User: Which surface of this Actinomycetota polyprenyl synthetase does the nanobody cover?

Target: MTRCRLKTGALFEAAARLGALVAADPPEAFAGFASAIGVAFQLFDDVLDVVGPPEVTGKPRGTDLLDGTATLPLLLARERDPGLRALDVRSVTTPELAADVCDRIVATGATTETEDRARTLVEQALAALPDGLDGGRSGALRLIARGVVDRRL

Starting nanobody: QLQLVESGGGLVQAGGSLRLSCTASGFTGIMGWFRQGPGKEREFVASIIWSSGTTYYADSVKGRFTISRDNAKNTLYLQMNSLKSEDTAVYYCAAFVRDYDSGYGRFKYWGKGTRVTVSS

Backbone model:
Amino acid sequence: MTRCRLKTGALFEAAARLGALVAADPPEAFAGFASAIGVAFQLFDDVLDVVGPPEVTGKPRGTDLLDGTATLPLLLARERDPGLRALDVRSVTTPELAADVCDRIVATGATTETEDRARTLVEQALAALPDGLDGGRSGALRLIARGVVDRRL
Amino acid sequence: QLQLVESGGGLVQAGGSLRLSCTASGFTGIMGWFRQGPGKEREFVASIIWSSGTTYYADSVKGRFTISRDNAKNTLYLQMNSLKSEDTAVYYCAAFVRDYDSGYGRFKYWGKGTRVTVSS
């Protein structure tokens, strides 16, 4: 989670901080929103790495695995698949092996749960926005949040 | 569009059993059961790879629930034994497909759900 927040959340935090200065809302409320949106965005990207076909994404399924990265879908899948629990990610050295692991991750339901967690983060972030935001800015933040949920394809 | 229809839900006392069924006009490669309890996020229960019969279970149901299939009837089952109050939820049958517009694979088709209530 921390890696995702540092990369993506910083951009959203800057945009939200500028909005707060203009509207006199506390920057902390927008910082929390931007951080949550950034984490959700990264979780959707993690799922896309597992399920996205190479002809659409331009890269092999399981590129994170090939890079030696264990993301949330794999961590959840390990709870249900003893073979994935025992798997040394460093042994996933070919796109064919990575695709096989991705198919098993999907079969455990881990990608659906990762998506559901990301949607929950976005909904919680929206619910935590301060009352009294003007309708135009509230609408803009809701469009950004909807875009993150829907953009993941 | 694939249409999934669940049945078999109802009220049962703790320790009891229920069998859920899901029928469809056609199944894809991966089918599953999910559930959503009151005030909780939807969670995975069980899945099956239709061609091989390979199954997966959430730890919370392992040993108590059994997913199975009948290829001839295009029917997915969930046998639920030793039911507990925390199993109270709406249970959904789901089918994995790839979205042609986005190319994104997910459990896309969902039934309307069947309610299971476990009373103490």

Reply: It covers a mostly helical patch. Target V106, A107, T108, G109 and T112 form an uncharged centre, ringed by charged residues such as R80, D81, E115 and D116. Numbering runs sequentially along each chain, without an antibody scheme. All structures and binding outcomes here are computed predictions, not measurements.

User: What does S47Q+Y104L do to the nanobody in the first trial?

Reply: It ranks worse, so the start remains the working design. Binder S47, at the base of CDR2, hydrogen-bonds to the backbone of target A107. Binder Y104, in CDR3, rests against target L48, V51 and L153 and hydrogen-bonds to target E115. The variant has no reliable pose, and this trial alone cannot separate the substitutions.

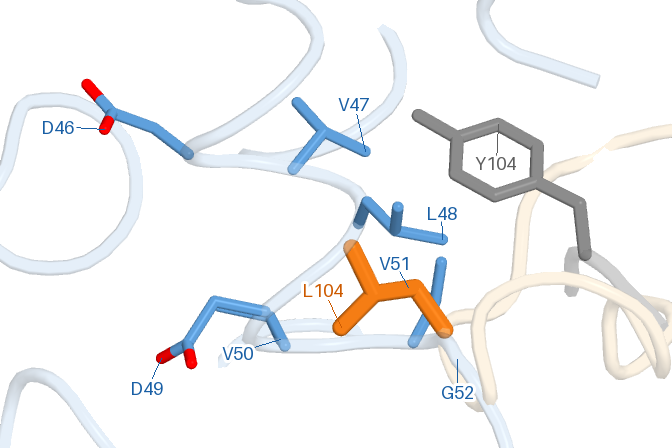
Y104L is laid onto the earlier pose near target L48 and V51, with the old side chain gray, the new one orange and target residues blue. Only one of the repeated predictions is pictured each time, with dashes for its possible hydrogen bonds; the description keeps to bonds found in a majority of the models.

User: What about I49L?

Reply: It is predicted to be harmless, ranking about the same, and is not kept. Either isomer at this CDR2 position lies against target A107, suggesting that both shapes can cover its methyl group. Binder Y100 gains contact with target E55, while binder E41 loses its hydrogen bond to target T120.

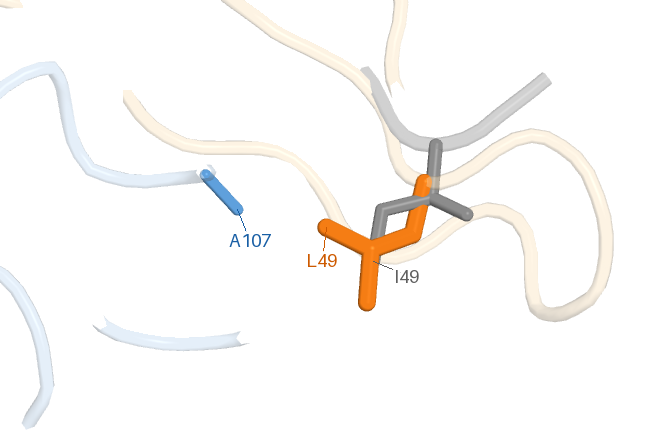
I49L is shown beside target A107.

User: And Y56F+F107T?

Reply: The pair is expected to reduce affinity. Binder Y56, just past CDR2, hydrogen-bonds to target D81 and lies against target D81, A107 and T108. Phenylalanine lacks the hydroxyl for that bond. Binder F107, in CDR3, only grazes the target but might support its own loop. With the variant's placement uncertain, either loss could matter.

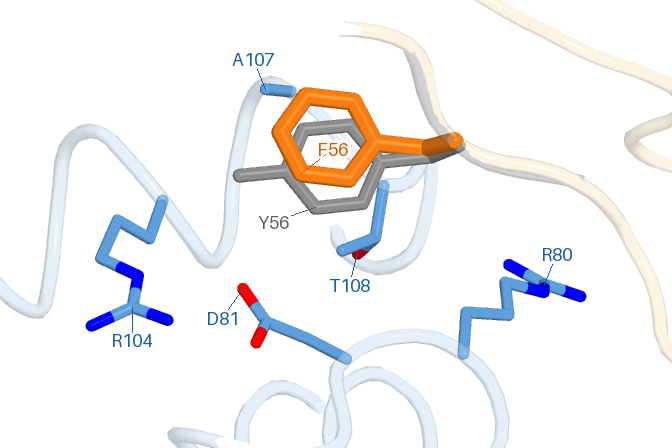
Y56F is laid onto the earlier pose near target D81, A107 and T108.

User: How does Y56E+Y104L fare?

Reply: It ranks worse, with no dependable pose. Glutamate removes the ring at binder position 56 and would bring a negative charge toward target D81, a plausible mismatch. Leucine also removes the hydroxyl that reaches target E115, so the cause is open for now.

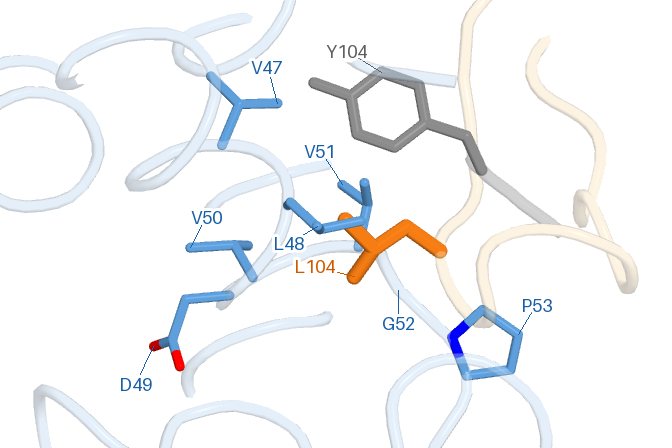
Y104L is overlaid on the earlier pose beside target L48 and V51.

User: What happens with Y56V+G103I?

Reply: The combination is predicted to be harmful. Valine's side chain cannot hydrogen-bond to target D81. Binder G103 only brushes target V51 and P53, but isoleucine could crowd or stiffen CDR3. The new contacts are too uncertain to distinguish these explanations.

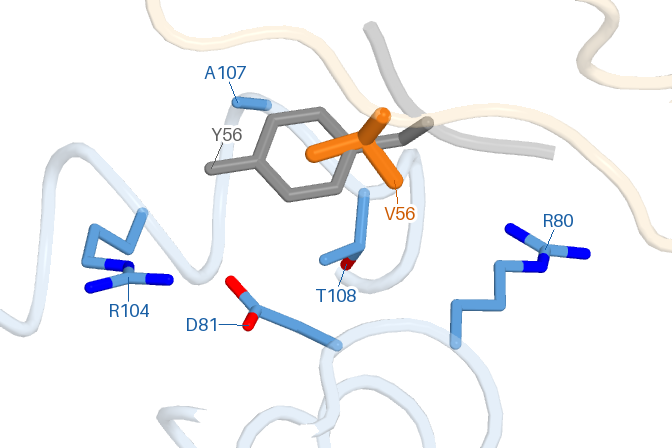
Y56V is shown with target D81, A107 and T108.

User: And S47D alone?

Reply: Affinity is expected to fall, and no reliable pose emerges. Serine can donate a hydrogen bond to the backbone of target A107, whereas charged aspartate cannot. The larger side chain may also fit poorly so close to the helix.

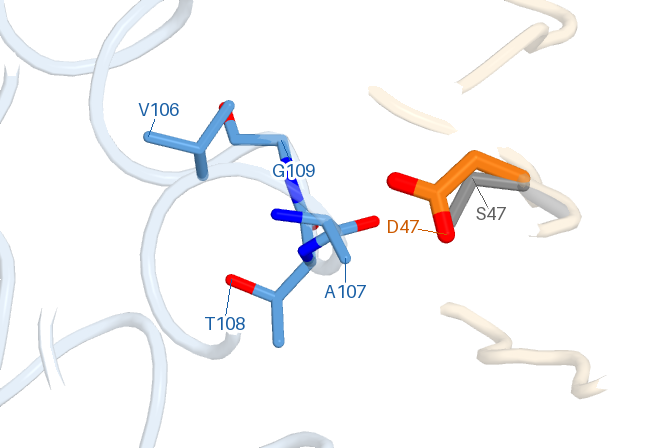
S47D is laid onto the earlier pose near target A107 and T108.

User: What does Y104L do by itself?

Reply: It ranks better and becomes the working design. Leucine gives up the tyrosine's contacts and makes no steady ones of its own. However, binder F96 now meets target D103, and binder R106 meets target V51, so the smaller residue may let CDR3 settle more favorably. This result also points to S47Q and Y56E as the harmful parts of the earlier pairs.

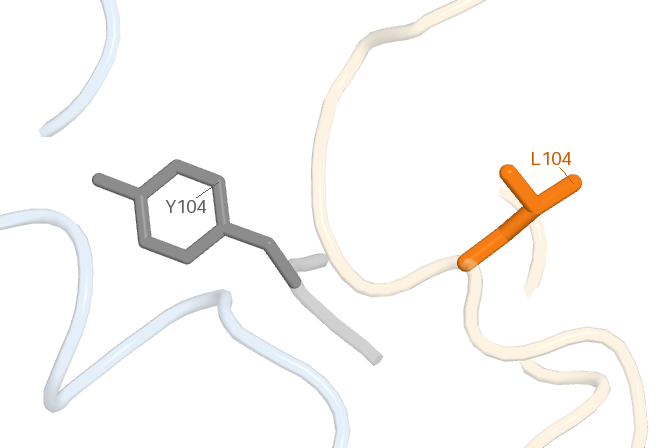
Y104L is shown with the old binder laid onto the new pose and no target residue close enough to draw.

User: Building on that, what about S47Y+R106Y?

Reply: This ranks far worse and cannot be placed with confidence. A bulky ring replaces the serine that bonds to target A107. Binder R106 forms a salt bridge with target E115 in the working design, which tyrosine cannot reproduce. Either change could contribute.

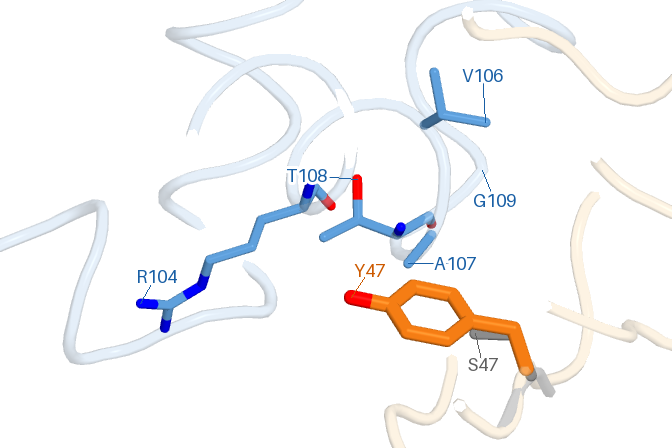
S47Y is overlaid on the earlier pose near target V106, A107 and T108.

User: How about Y56N+R106F?

Reply: It is expected to reduce affinity. Asparagine is polar, but probably too short to replace tyrosine against target D81, A107 and T108. Phenylalanine removes the charge paired with target E115. Without a trustworthy pose, neither explanation is settled.

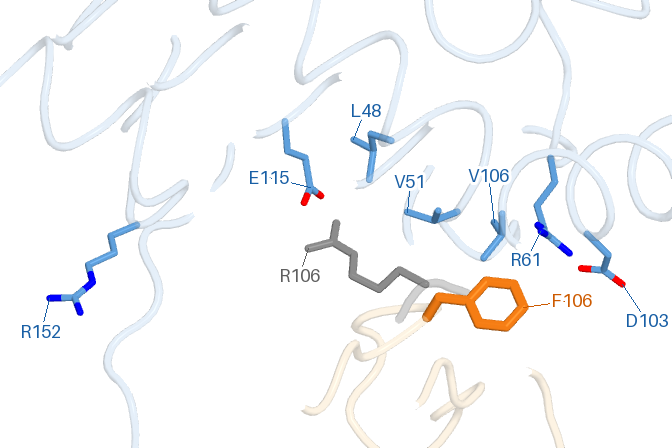
R106F is shown with target V51, R61, V106 and E115.

User: What comes of R98N+Y100H?

Reply: These CDR3 substitutions are predicted to be harmful together, and leave the pose unresolved. Binder R98 lies against target D103 and forms a salt bridge that neutral asparagine cannot make. Binder Y100 has no steady target contact, though its replacement could still matter.

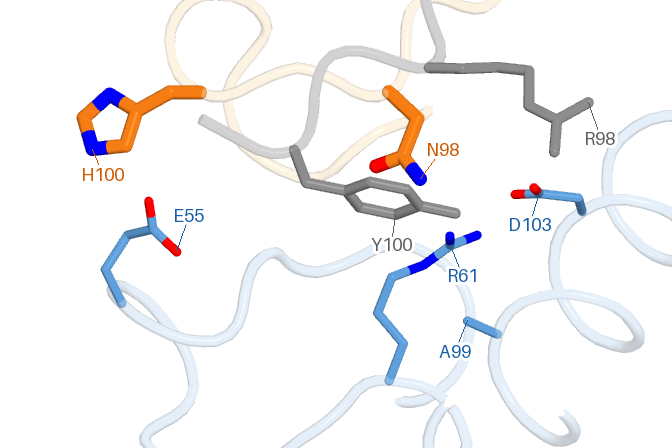
R98N+Y100H is laid onto the earlier pose near target E55, R61 and D103.

User: And Y56F+G103A?

Reply: That ranks far worse, with no clear placement. The hydroxyl that bonds to target D81 is again missing. Binder G103 only skims target P53, so any cost from alanine may come from restricting the loop's backbone.

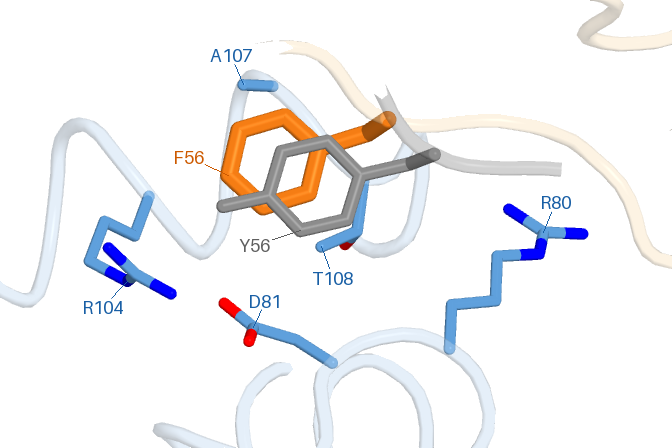
Y56F is shown beside target D81, A107 and T108.

User: What is the outcome for Y100E?

Reply: It is expected to reduce affinity sharply. The contacts do not explain this, since binder Y100 has no steady partner and the variant lacks a reliable pose. An effect on CDR3 shape or charge is possible.

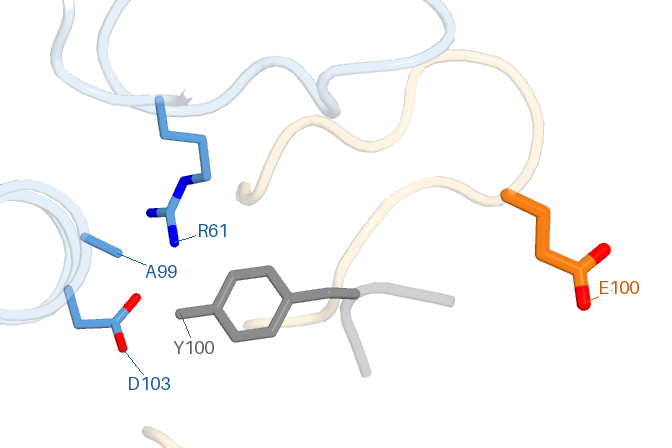
Y100E is overlaid on the earlier pose near target R61, A99 and D103.

User: How does Y56W+G103E compare?

Reply: It ranks far worse, and its contacts are uncertain. Tryptophan stays aromatic but changes the size and bonding geometry facing target D81. Glutamate puts bulk and charge where glycine skims target P53. Their effects cannot be separated.

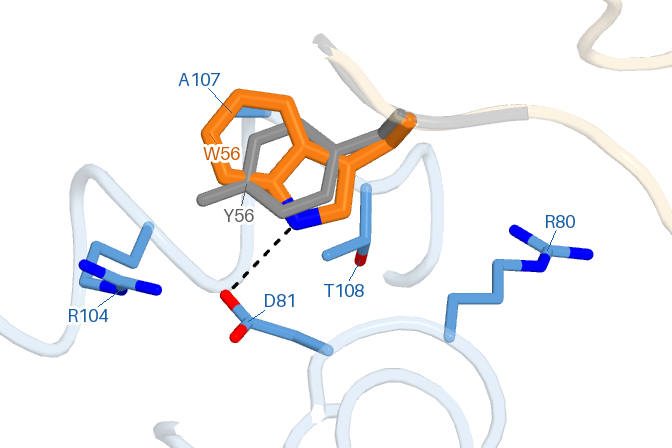
Y56W is shown with target R80, D81 and T108.

User: What about T28D+R106L?

Reply: The pair is expected to enhance affinity greatly, and joins Y104L in the working design. The pose shifts. Binder L106 gives up arginine's salt bridge, nestles against target R61 and V106, and forms a backbone-to-backbone hydrogen bond with target V51. Binder K108 now pairs with target E115, and binder I30 reaches target V106. Binder F96 loses contact with target D103, as does binder F107 with target V106.

Leucine may suit the nonpolar surface while lysine takes over the charge pairing. Binder position 28, in CDR1, has no steady contact before or after, but neither substitution is tested alone, so the credit goes to both together.

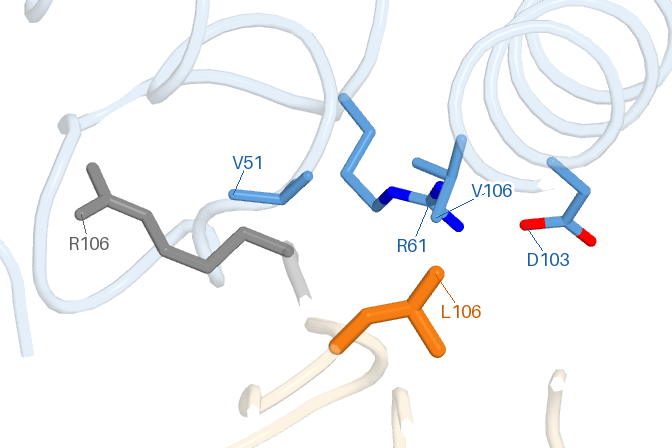
R106L is shown near target V51, R61 and V106, with the old binder laid onto the new pose.

User: From there, what does S47H+F107L do?

Reply: It is predicted to be very harmful, with no dependable pose. Histidine may be too large where serine bonds to the backbone of target A107. Binder F107 only grazes target P53, though leucine there could alter the loop.

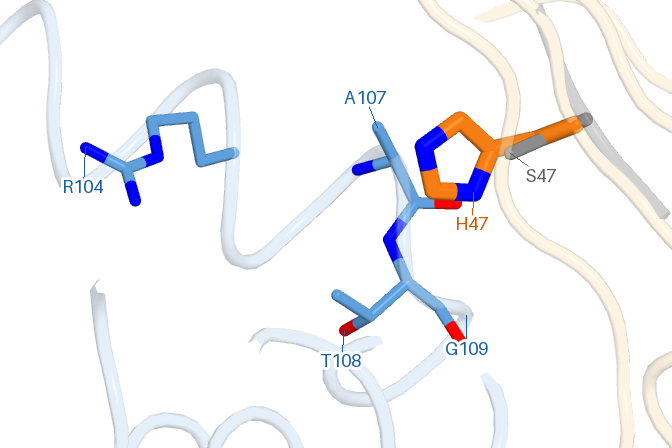
S47H is laid onto the earlier pose near target A107, T108 and G109.

User: And Y56T+F96T?

Reply: It ranks far worse. Binder T56 touches target R80 and T108 but loses target D81 and A107, while binder T96 scarcely reaches target V106. The pose shifts, parting binder L106 from target V106 and binder K108 from target E115. New contacts, including binder F44 bonding to target E113, apparently do not make up for replacing both rings.

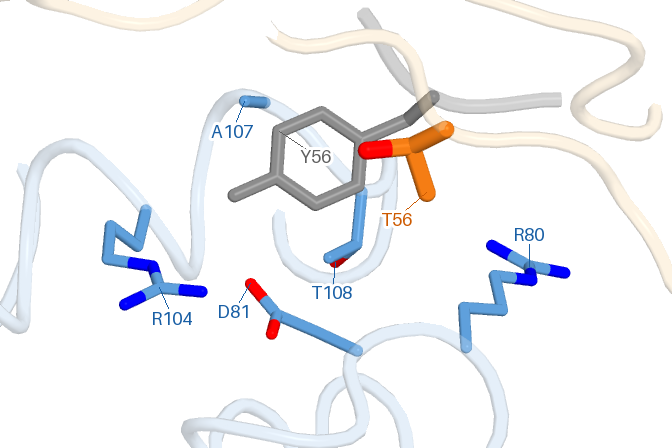
Y56T is shown with target R80, D81 and T108.

User: How does G105E fare?

Reply: It is expected to reduce affinity. Binder G105 lightly brushes target V51, G52, P53 and R61. Glutamate rests against target P53 but sits near the negative charge of target E55. Repulsion may outweigh the added contacts, which include binder E41 against target T120.

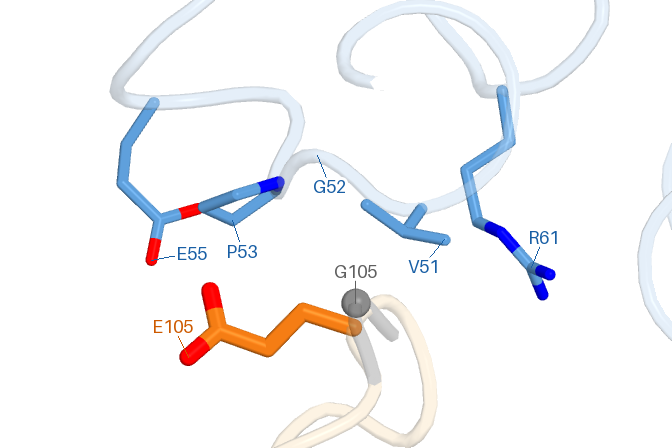
G105E is shown beside target P53, E55 and R61.

User: What about F96Q?

Reply: It ranks far worse. Binder F96 lies against target V106, which glutamine hardly reaches. The pose shifts, again separating binder L106 from target V106 and breaking the salt bridge between binder K108 and target E115. The ring probably both covers the valine and positions CDR3.

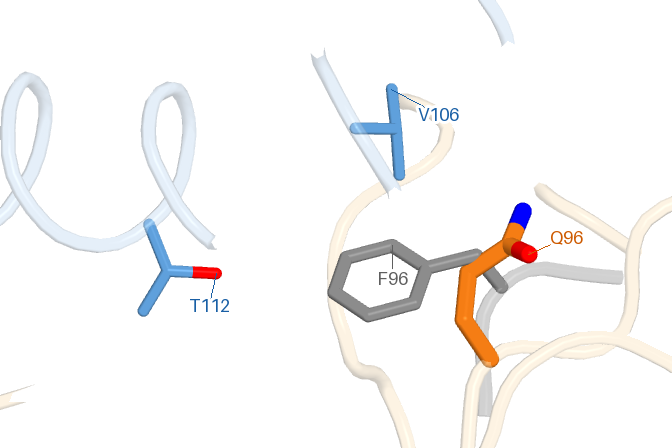
F96Q is shown with target V106 and T112.

User: Which design is best overall, and what does this target want?

Reply: T28D+Y104L+R106L ranks far better than the start, with a moderately confident predicted interface.

Final nanobody: QLQLVESGGGLVQAGGSLRLSCTASGFDGIMGWFRQGPGKEREFVASIIWSSGTTYYADSVKGRFTISRDNAKNTLYLQMNSLKSEDTAVYYCAAFVRDYDSGLGLFKYWGKGTRVTVSS

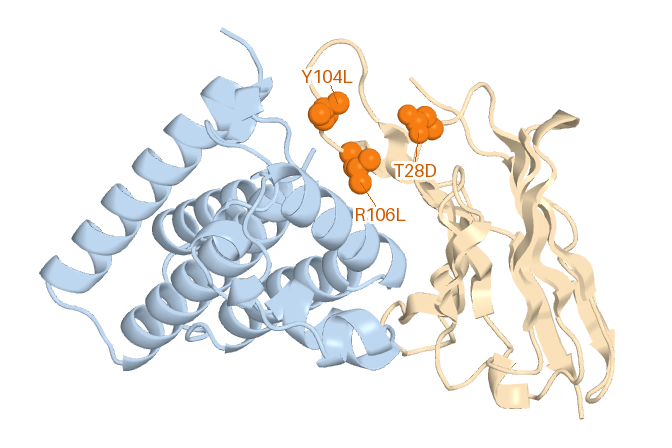
The final complex shows the target in pale blue and the binder in pale orange, with T28D+Y104L+R106L as orange spheres.

The predictions favor nonpolar cover over the target's uncharged centre: binder I30, F96 and L106 on target V106, binder I49 or leucine on target A107, and binder F34, F44 and W110 around target T108 to T112. Of these, binder I30, F34, F44 and W110 are never varied. The predictions also favor small S47 and aromatic, hydroxyl-bearing Y56 on the binder, bonding to target A107 and D81 respectively, although the evidence for Y56 comes mostly from paired substitutions. At the rim, positive binder residues R42, R98 and K108 pair with target D116, D103 and E115.

On the binder, the predictions favor leucine over tyrosine at 104, and argue against larger or charged residues at 47, polar replacements at 96, and glutamate at 56, 100 or 105.